The target is the small, acid-soluble spore protein Tlp from Bacillaceae.

Target sequence: MNHRPDDRRDNAQKLQSMVQNTLENIDKAEESMAYTDSEEQLESIRQKNERRKDSIESFRQEIKDESQS

Starting minibinder: SEDEELREAIEEFIKVAEEFKKKPSIKTAERARAAMRSVAMLDNMALINPPELDKKVSKARKEHKKIMRIREKLRAELAAQ

Predicted complex (target, then binder):
């Protein structure tokens, strides 16, 4: 299946939106830690934020790949 | 439910990852990357995950990284031809 230039631009725009949403959710999760008393929930929030950071790196690599193909 | 959607996305990733193991290729690696995008989106959106799903997401991410490393090797091999 051949990609048209518009299709590649649309993918990059979708990936950029996912990066922004993920950055926002990292911030929201950090804010929620101030209202969280459970050490188990705090650790869960920290671990999910690490996964969010990994996801952002993956999305940014996908955007880079789209710009080079 | 959100938990069922995440579980289904993880299962789809596992299926595509197994297809990649049987026939490593750029095409199957890209399908695995697309499936992981869905897992990542749902994991990011969920307020809480059951602990079993957190473990499954973490394992899937490790497998995804291995697949992407192989994808880069395949891309380098094609570029050298």
């Amino acid at each position: 299946m051949n990609h048209r230039p518009d299709d590649r631009r649309d993918n990059a725009q979708k990936l950029q939106s996912m990066v922004q949403n993920t950055l926002e959710n990292i911030d929201k999760a950090e804010e929620s830690m101030a209202y969280t008393d459970s050490e188990e929930q705090l650790e869960s929030i920290r671990q999910k934020n690490e996964r969010r950071k990994d996801s952002i790196e993956s999305f940014r690599q996908e955007i880079k790949d789209e710009s080079q193909s | 439910s959100e938990d069922e959607e995440l579980r289904e996305a993880i299962e789809e990733f596992i299926k595509v990852a197994e297809e990649f193991k049987k026939k490593p290729s750029i095409k199957t690696a890209e399908r695995a990357r697309a499936a992981m995008r869905s897992v990542a989106m749902l994991d990011n959106m969920a307020l809480i995950n059951p602990p079993e799903l957190d473990k499954k997401v973490s394992k899937a991410r490790k497998e995804h990284k291995k697949i992407m490393r192989i994808r880069e090797k395949l891309r380098a091999e094609l570029a050298a031809q």

All structures and effects on binding described here are computed predictions, not measurements.

## Step 1: Ala46Tyr

If we make Ala46Tyr in the binder, do we lose predicted affinity?

Result: No, it stays about the same, and the starting design remains the current lead. Both alanine and tyrosine at this loop position hydrogen-bond to target Lys48 through the backbone, which may explain why the added ring matters little.

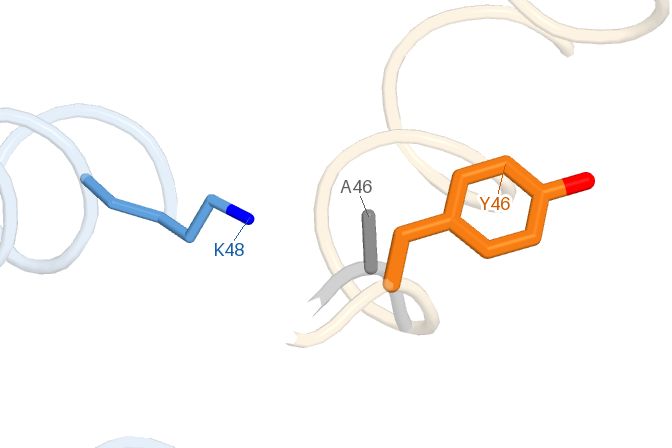
Ala46Tyr beside target Lys48, with the old side chain gray, the new one orange and the target blue. Each close-up shows one of several predicted models, with close polar atoms joined by dashes; some don't hold up in repeat predictions, and the text doesn't count them.

## Step 2: Asn44Leu and Glu72Asn

Are Asn44Leu and Glu72Asn together expected to increase affinity?

Result: No, a large decrease is expected, and both are discarded. Binder Asn44, in helix 2, hydrogen-bonds to target Asn21, Asn25 and Arg52 and rests against Thr22. Binder Glu72, in helix 3, lies near the similarly charged target Asp65. The variant cannot be placed reliably on the target. Leucine's inability to form side-chain hydrogen bonds is a plausible cause, though the paired change cannot establish this.

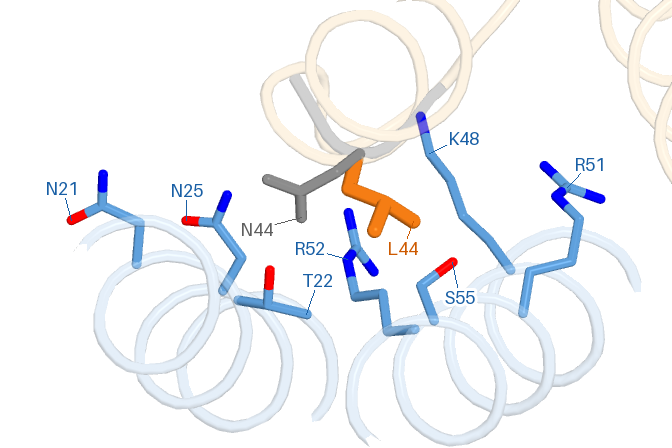
Asn44Leu among target residues including Asn21, Thr22, Asn25 and Arg52.

## Step 3: Ile10Val and His64Phe

Would Ile10Val with His64Phe tighten or loosen the modelled grip?

Result: Tighten it, and this variant becomes the current lead. Binder position 10, in helix 1, makes no consistent target contact before or after, and position 64, in helix 3, only grazes target Ser58 with either ring. These contacts do not explain the gain.

The benefit may be indirect. Binder Ser58 gains a hydrogen bond to target Arg51, while binder Arg61 loses its unfavorable closeness to that positive charge and settles against target Asp54.

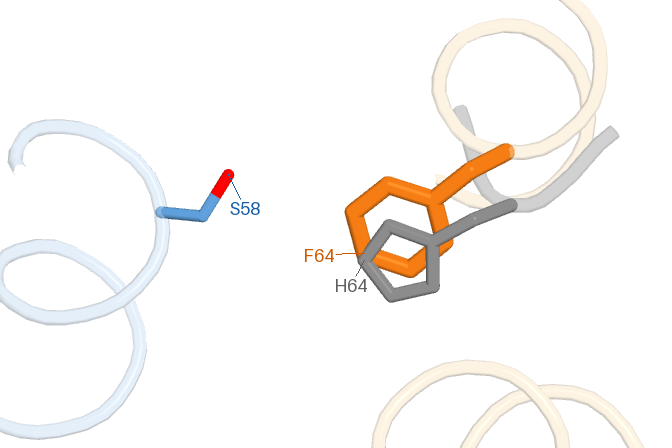
His64Phe beside target Ser58.

## Step 4: Val57Leu and Ser58Thr

If we make Val57Leu and Ser58Thr, do we lose predicted affinity?

Result: No, we gain it, and both join the current lead. In helix 3, leucine leans on target Arg51 as valine does, and threonine preserves serine's hydrogen bond to the same arginine. Larger side chains might fit more snugly, but the contacts offer no clear explanation. The binder's loop even loses contacts, from Ala46 to target Arg52 and from Leu47 to target Ala29 and Ile45.

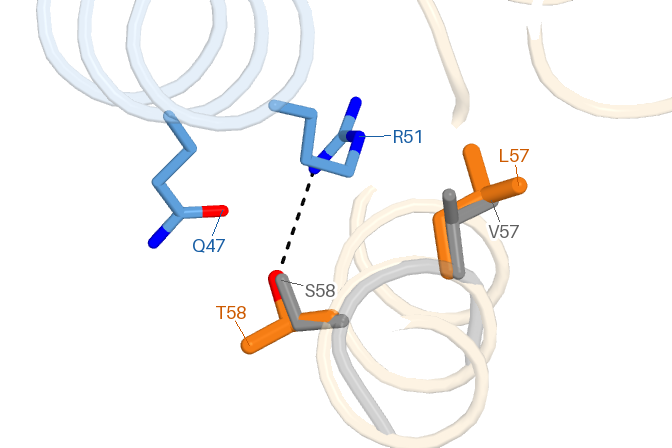
Val57Leu and Ser58Thr with target Gln47 and Arg51.

## Step 5: Thr58Asn

Is Thr58Asn expected to increase affinity?

Result: No, little change is expected, so the current lead keeps threonine. Asparagine retains the hydrogen bond to target Arg51 and adds one to target Gln47, while binder Arg61 stops resting against target Ser55. An exposed hydrogen bond often brings little because it replaces one to water, which may apply here.

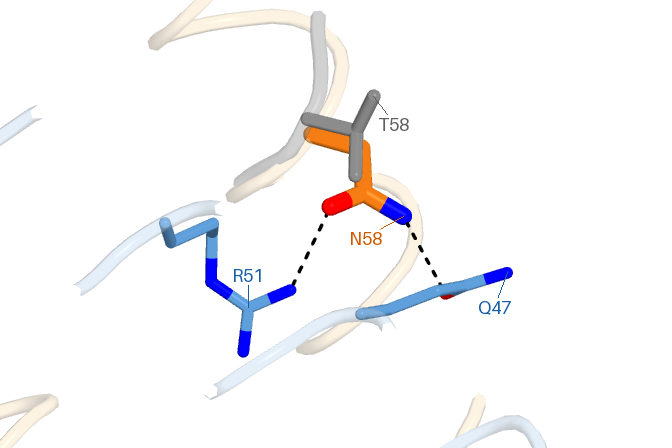
Thr58Asn with target Gln47 and Arg51.

## Step 6: Asn44Tyr

Would Asn44Tyr tighten or loosen the predicted grip?

Result: Loosen it greatly, so Asn44 stays. With asparagine, the binder hydrogen-bonds to target Asn21, Asn25 and Arg52; with tyrosine, no dependable bound arrangement emerges. This replacement isolates position 44 and suggests that the polar site suits a compact amide, able to both donate and accept hydrogen bonds, much better than a bulky ring.

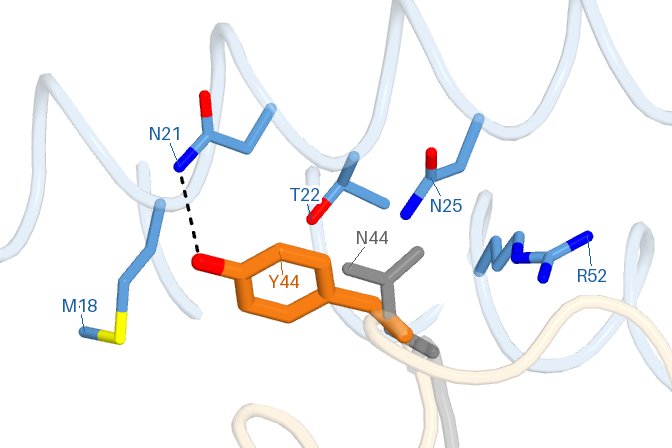
Asn44Tyr with target Met18, Asn21, Thr22, Asn25 and Arg52.

## Step 7: Asn49Ser

If we make Asn49Ser, does computed affinity fall?

Result: No, it rises, and Ser49 enters the current lead. This loop residue keeps its hydrogen bond to target Lys48 and adds a backbone hydrogen bond to target Ser44. Nearby, binder Ala46 regains its backbone bond to target Arg52, and binder Leu47 nestles against target Ala29 and Ser32. The shorter side chain seems to let the whole loop sit better.

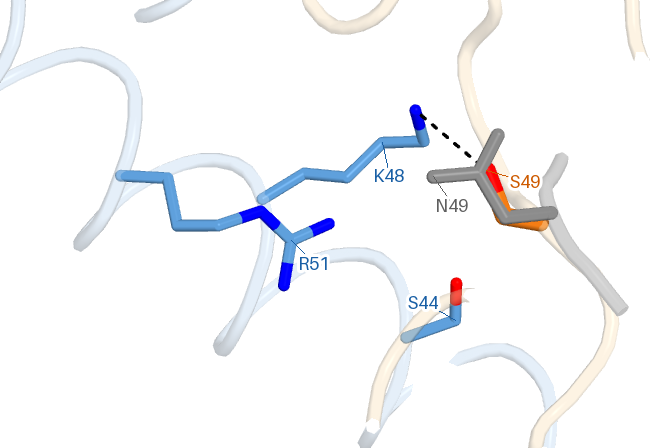
Asn49Ser with target Ser44, Lys48 and Arg51.

## Step 8: Arg37Tyr and Ser49Glu

Are Arg37Tyr and Ser49Glu expected to raise affinity?

Result: No, a steep drop is expected, and neither is kept. Binder Arg37, in helix 2, touches target Met18 and forms a salt bridge with Glu62. Tyrosine lies against target Leu15, Phe59 and Glu62 but has no charge to pair.

In the loop, glutamate trades serine's hydrogen bonds for salt bridges to target Lys48 and Arg51, and the neighboring Ala46 and Leu47 lose their contacts with target Arg52 and Ala29. Either the missing charge or the disturbed loop could be responsible.

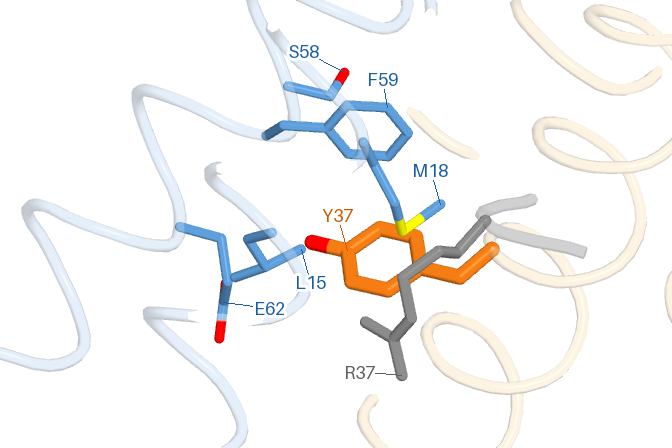
Arg37Tyr with target Leu15, Met18, Ser58, Phe59 and Glu62.

## Step 9: Arg37Lys

Would Arg37Lys tighten or loosen the modelled grip?

Result: Probably neither, and the current lead keeps arginine. Lysine preserves the salt bridge to target Glu62, and its chain lies along target Phe59 and Glu62 instead of Met18. This suggests that a positive charge on a long, flexible chain matters more here than the exact packing.

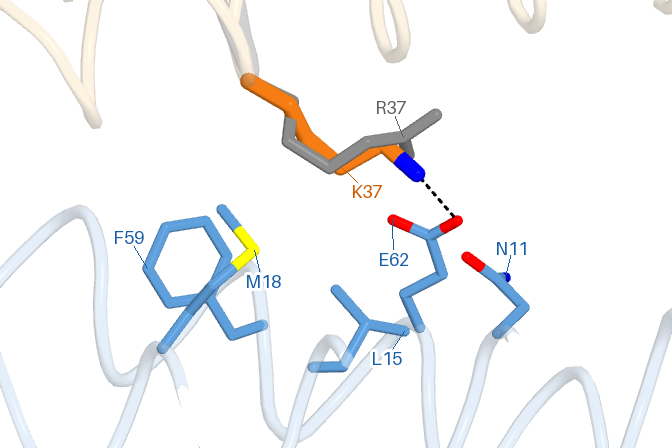
Arg37Lys with target Asn11, Leu15, Met18, Phe59 and Glu62.

## Step 10: Asp43Lys and Leu57Ile

If we make Asp43Lys and Leu57Ile, do we lose predicted affinity?

Result: Yes, it falls sharply, and both are dropped. Binder Asp43, in helix 2, forms salt bridges with target Lys48 and Arg51, and binder Leu57 rests on that arginine. The variant's position on the target is too uncertain to assign contacts. Putting lysine beside positive residues is the likelier cause, although isoleucine's different branching may contribute.

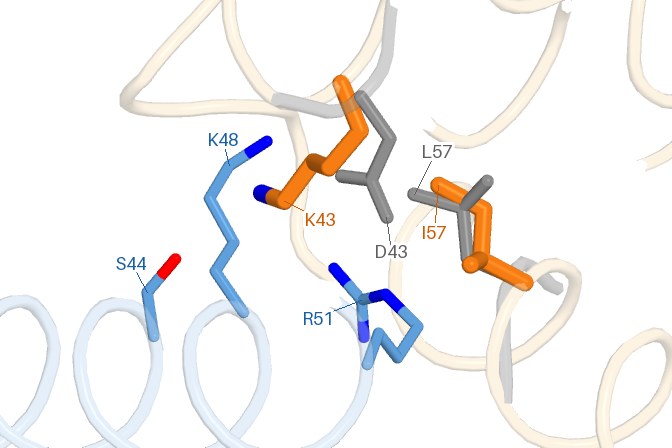
Asp43Lys and Leu57Ile, superimposed on the earlier design's pose, with target Ser44, Lys48 and Arg51.

## Step 11: Ile48Asp and Asp54Trp

Should we expect Ile48Asp with Asp54Trp to increase affinity?

Result: No, a large decrease is expected, and the current lead stands. Ile48, in the binder's loop, fits against target Gln41, Ser44 and Ile45, whereas aspartate finds no lasting contact. Binder Asp54, in helix 3, hydrogen-bonds to target Ser44, touches Gln47 and pairs with Arg51; tryptophan merely rests on Ser44. Hydrophobic packing and a salt bridge disappear together, so their costs cannot be separated.

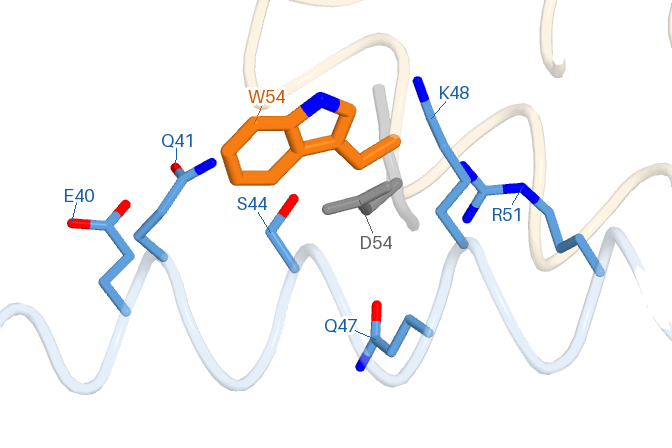
Asp54Trp among target residues including Ser44, Gln47 and Arg51.

## Step 12: Asn44Tyr and Ala46Gln

Would Asn44Tyr combined with Ala46Gln tighten or loosen the predicted grip?

Result: Loosen it greatly, and neither is carried forward. Tyrosine keeps the backbone bonds to target Asn25 and Arg52 and reaches target Arg51 and Ser55, but gives up asparagine's side-chain bonds to Asn21, Asn25 and Arg52. Glutamine keeps alanine's backbone bond to target Arg52 but loses the one to Lys48. Together with step 6, this suggests that tyrosine's new contacts cannot substitute for the asparagine network.

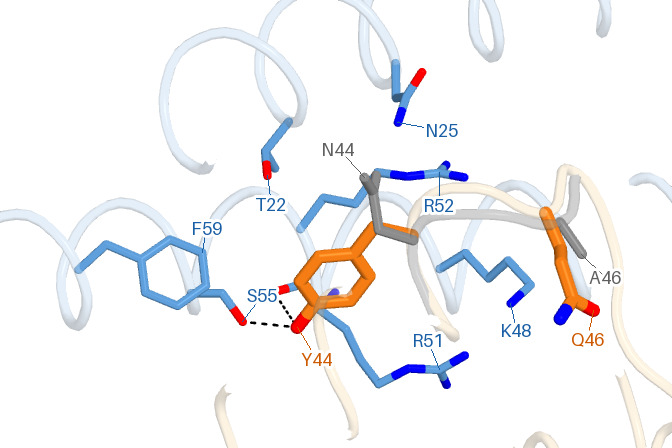
Asn44Tyr and Ala46Gln among target residues including Asn25, Lys48, Arg51, Arg52 and Ser55.

## Step 13: Arg37His and Ser49Gln

If we make Arg37His and Ser49Gln, do we lose computed affinity?

Result: Yes, by a wide margin, so the current lead is unchanged. Histidine touches target Met18 and Phe59 but offers Glu62 a hydrogen bond in place of a salt bridge. Glutamine still bonds to target Lys48 but lacks serine's backbone bond to Ser44. Binder Asn44 also shifts a hydrogen bond from target Asn21 to Thr22. As in step 8, reduced charge at position 37 accompanies a longer side chain at 49, and either may be costly.

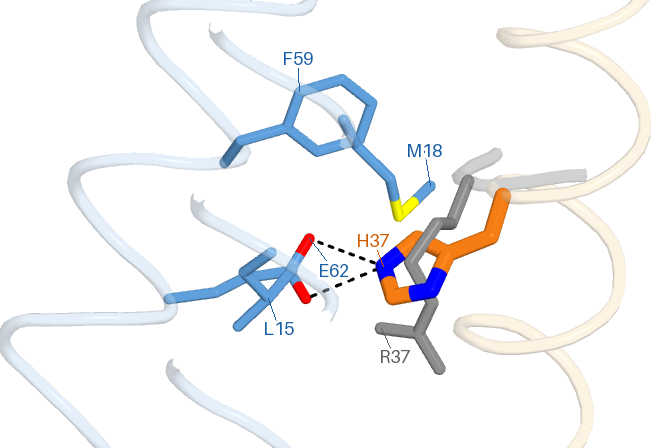
Arg37His with target Leu15, Met18, Phe59 and Glu62.

## Step 14: Arg71Ala

Is Arg71Ala expected to increase affinity?

Result: No, no real change is expected, and Arg71 stays. Alanine removes a salt bridge from helix 3 to target Asp65, and binder Arg75 loses its bridge there too. Meanwhile, binder Arg61 gains a salt bridge to target Asp54 and contacts with target Arg51 and Ser58. Either these compensate, or the bridges to Asp65 contribute little.

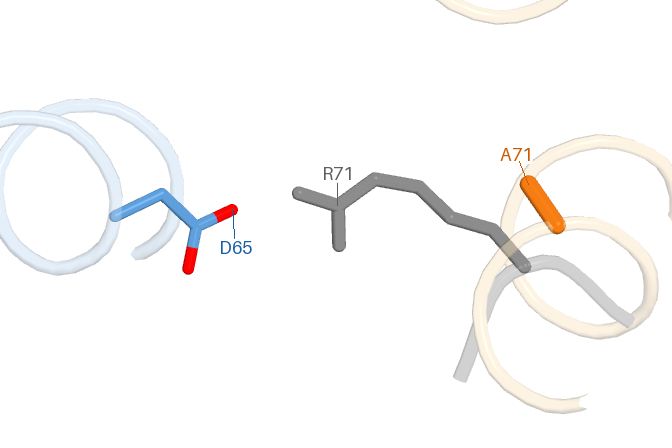
Arg71Ala beside target Asp65.

## Step 15: Leu57Val

Would Leu57Val tighten or loosen the modelled grip?

Result: Likely neither, and the current lead retains leucine. Both side chains lie against target Arg51, and with valine, binder Arg61 also contacts target Arg51 and Ser58. This reversal hints that Ser58Thr mattered more in step 4, although the loop has changed since then.

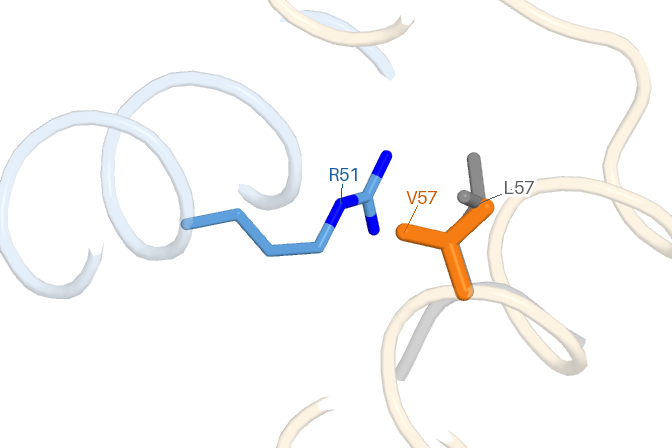
Leu57Val beside target Arg51.

## Step 16: Arg33Met and Phe64Ile

If we make Arg33Met and Phe64Ile, do we lose predicted affinity?

Result: No, it holds about level, and the current lead stays. In helix 2, methionine preserves arginine's packing against target Glu62 but loses the salt bridge to Asp65. Isoleucine gives up phenylalanine's faint touch on target Ser58. Elsewhere, binder Met68 gains contact with target Ser58 and Gln61, while binder Arg37 and Met41 leave target Met18. These shifts may roughly cancel.

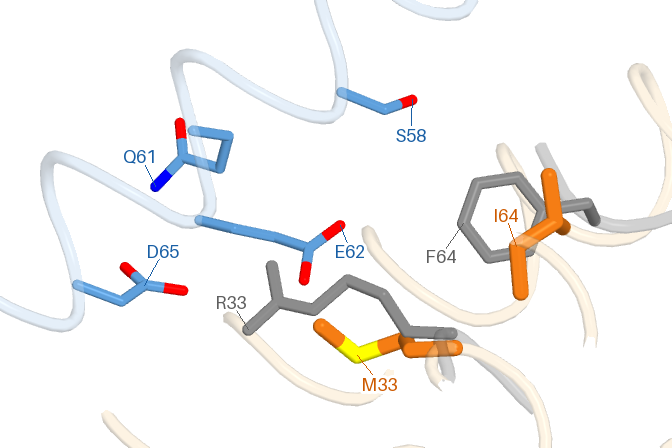
Arg33Met and Phe64Ile with target Ser58, Gln61, Glu62 and Asp65.

## Step 17: Ala40Lys and Arg61Lys

Are Ala40Lys and Arg61Lys expected to increase affinity?

Result: No, a large loss is expected, and both are discarded. Binder Ala40, in helix 2, sits against target Phe59; lysine keeps that contact and also reaches target Ser55 and Ser58. At binder position 61, lysine gains a salt bridge to target Asp54 but loses arginine's contacts with Ser55. Binder Thr58 also loses its bond to target Arg51. A long, charged chain may crowd alanine's hydrophobic spot, but neither replacement is tested alone.

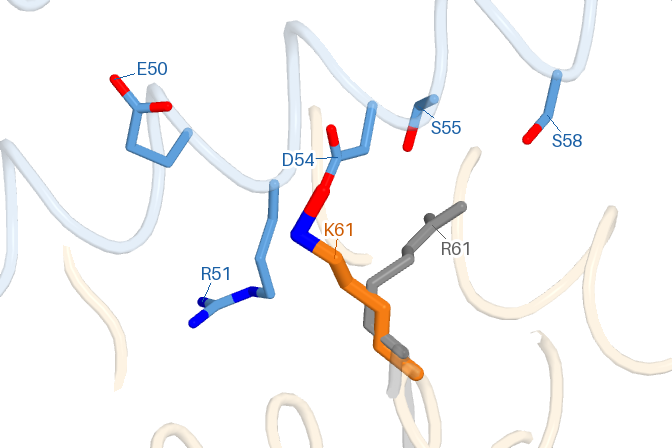
Arg61Lys with target Glu50, Arg51, Asp54, Ser55 and Ser58.

## What the predictions favor

The best design is the lead from step 7, carrying Ile10Val, Asn49Ser, Val57Leu, Ser58Thr and His64Phe. It is predicted to bind far better than the start, with a confidently modelled interface.

Final sequence: SEDEELREAVEEFIKVAEEFKKKPSIKTAERARAAMRSVAMLDNMALISPPELDKKLTKARKEFKKIMRIREKLRAELAAQ

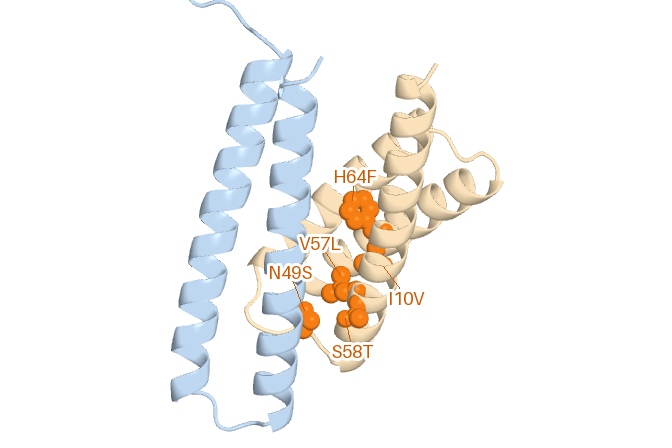
The final complex, with the target pale blue, the binder pale orange and side chains that differ from the start as orange spheres.

The predictions most clearly favor asparagine at binder position 44, bonding to target Asn21, Asn25 and Arg52, and a small serine at 49, beside target Ser44 and Lys48. Evidence from paired replacements also favors aspartates at 43 and 54 facing the target's Lys48 and Arg51 patch, hydrophobic isoleucine at 48 against target Ile45, and a small alanine at 40 against target Phe59. Position 37 appears to need arginine or lysine to pair with target Glu62.

There is more freedom elsewhere in the binder: leucine or valine at 57, threonine or asparagine at 58, and alanine or tyrosine at 46 fare alike, and positions 33, 64 and 71 tolerate some change.

The predictions argue against tyrosine at 44 and, less certainly, against leucine there, lysine at 40 or 43, aspartate at 48, longer side chains at 49 and aromatic rings at 37 or 54. They favor preserving the existing polar network and loop fit over adding contacts at their expense.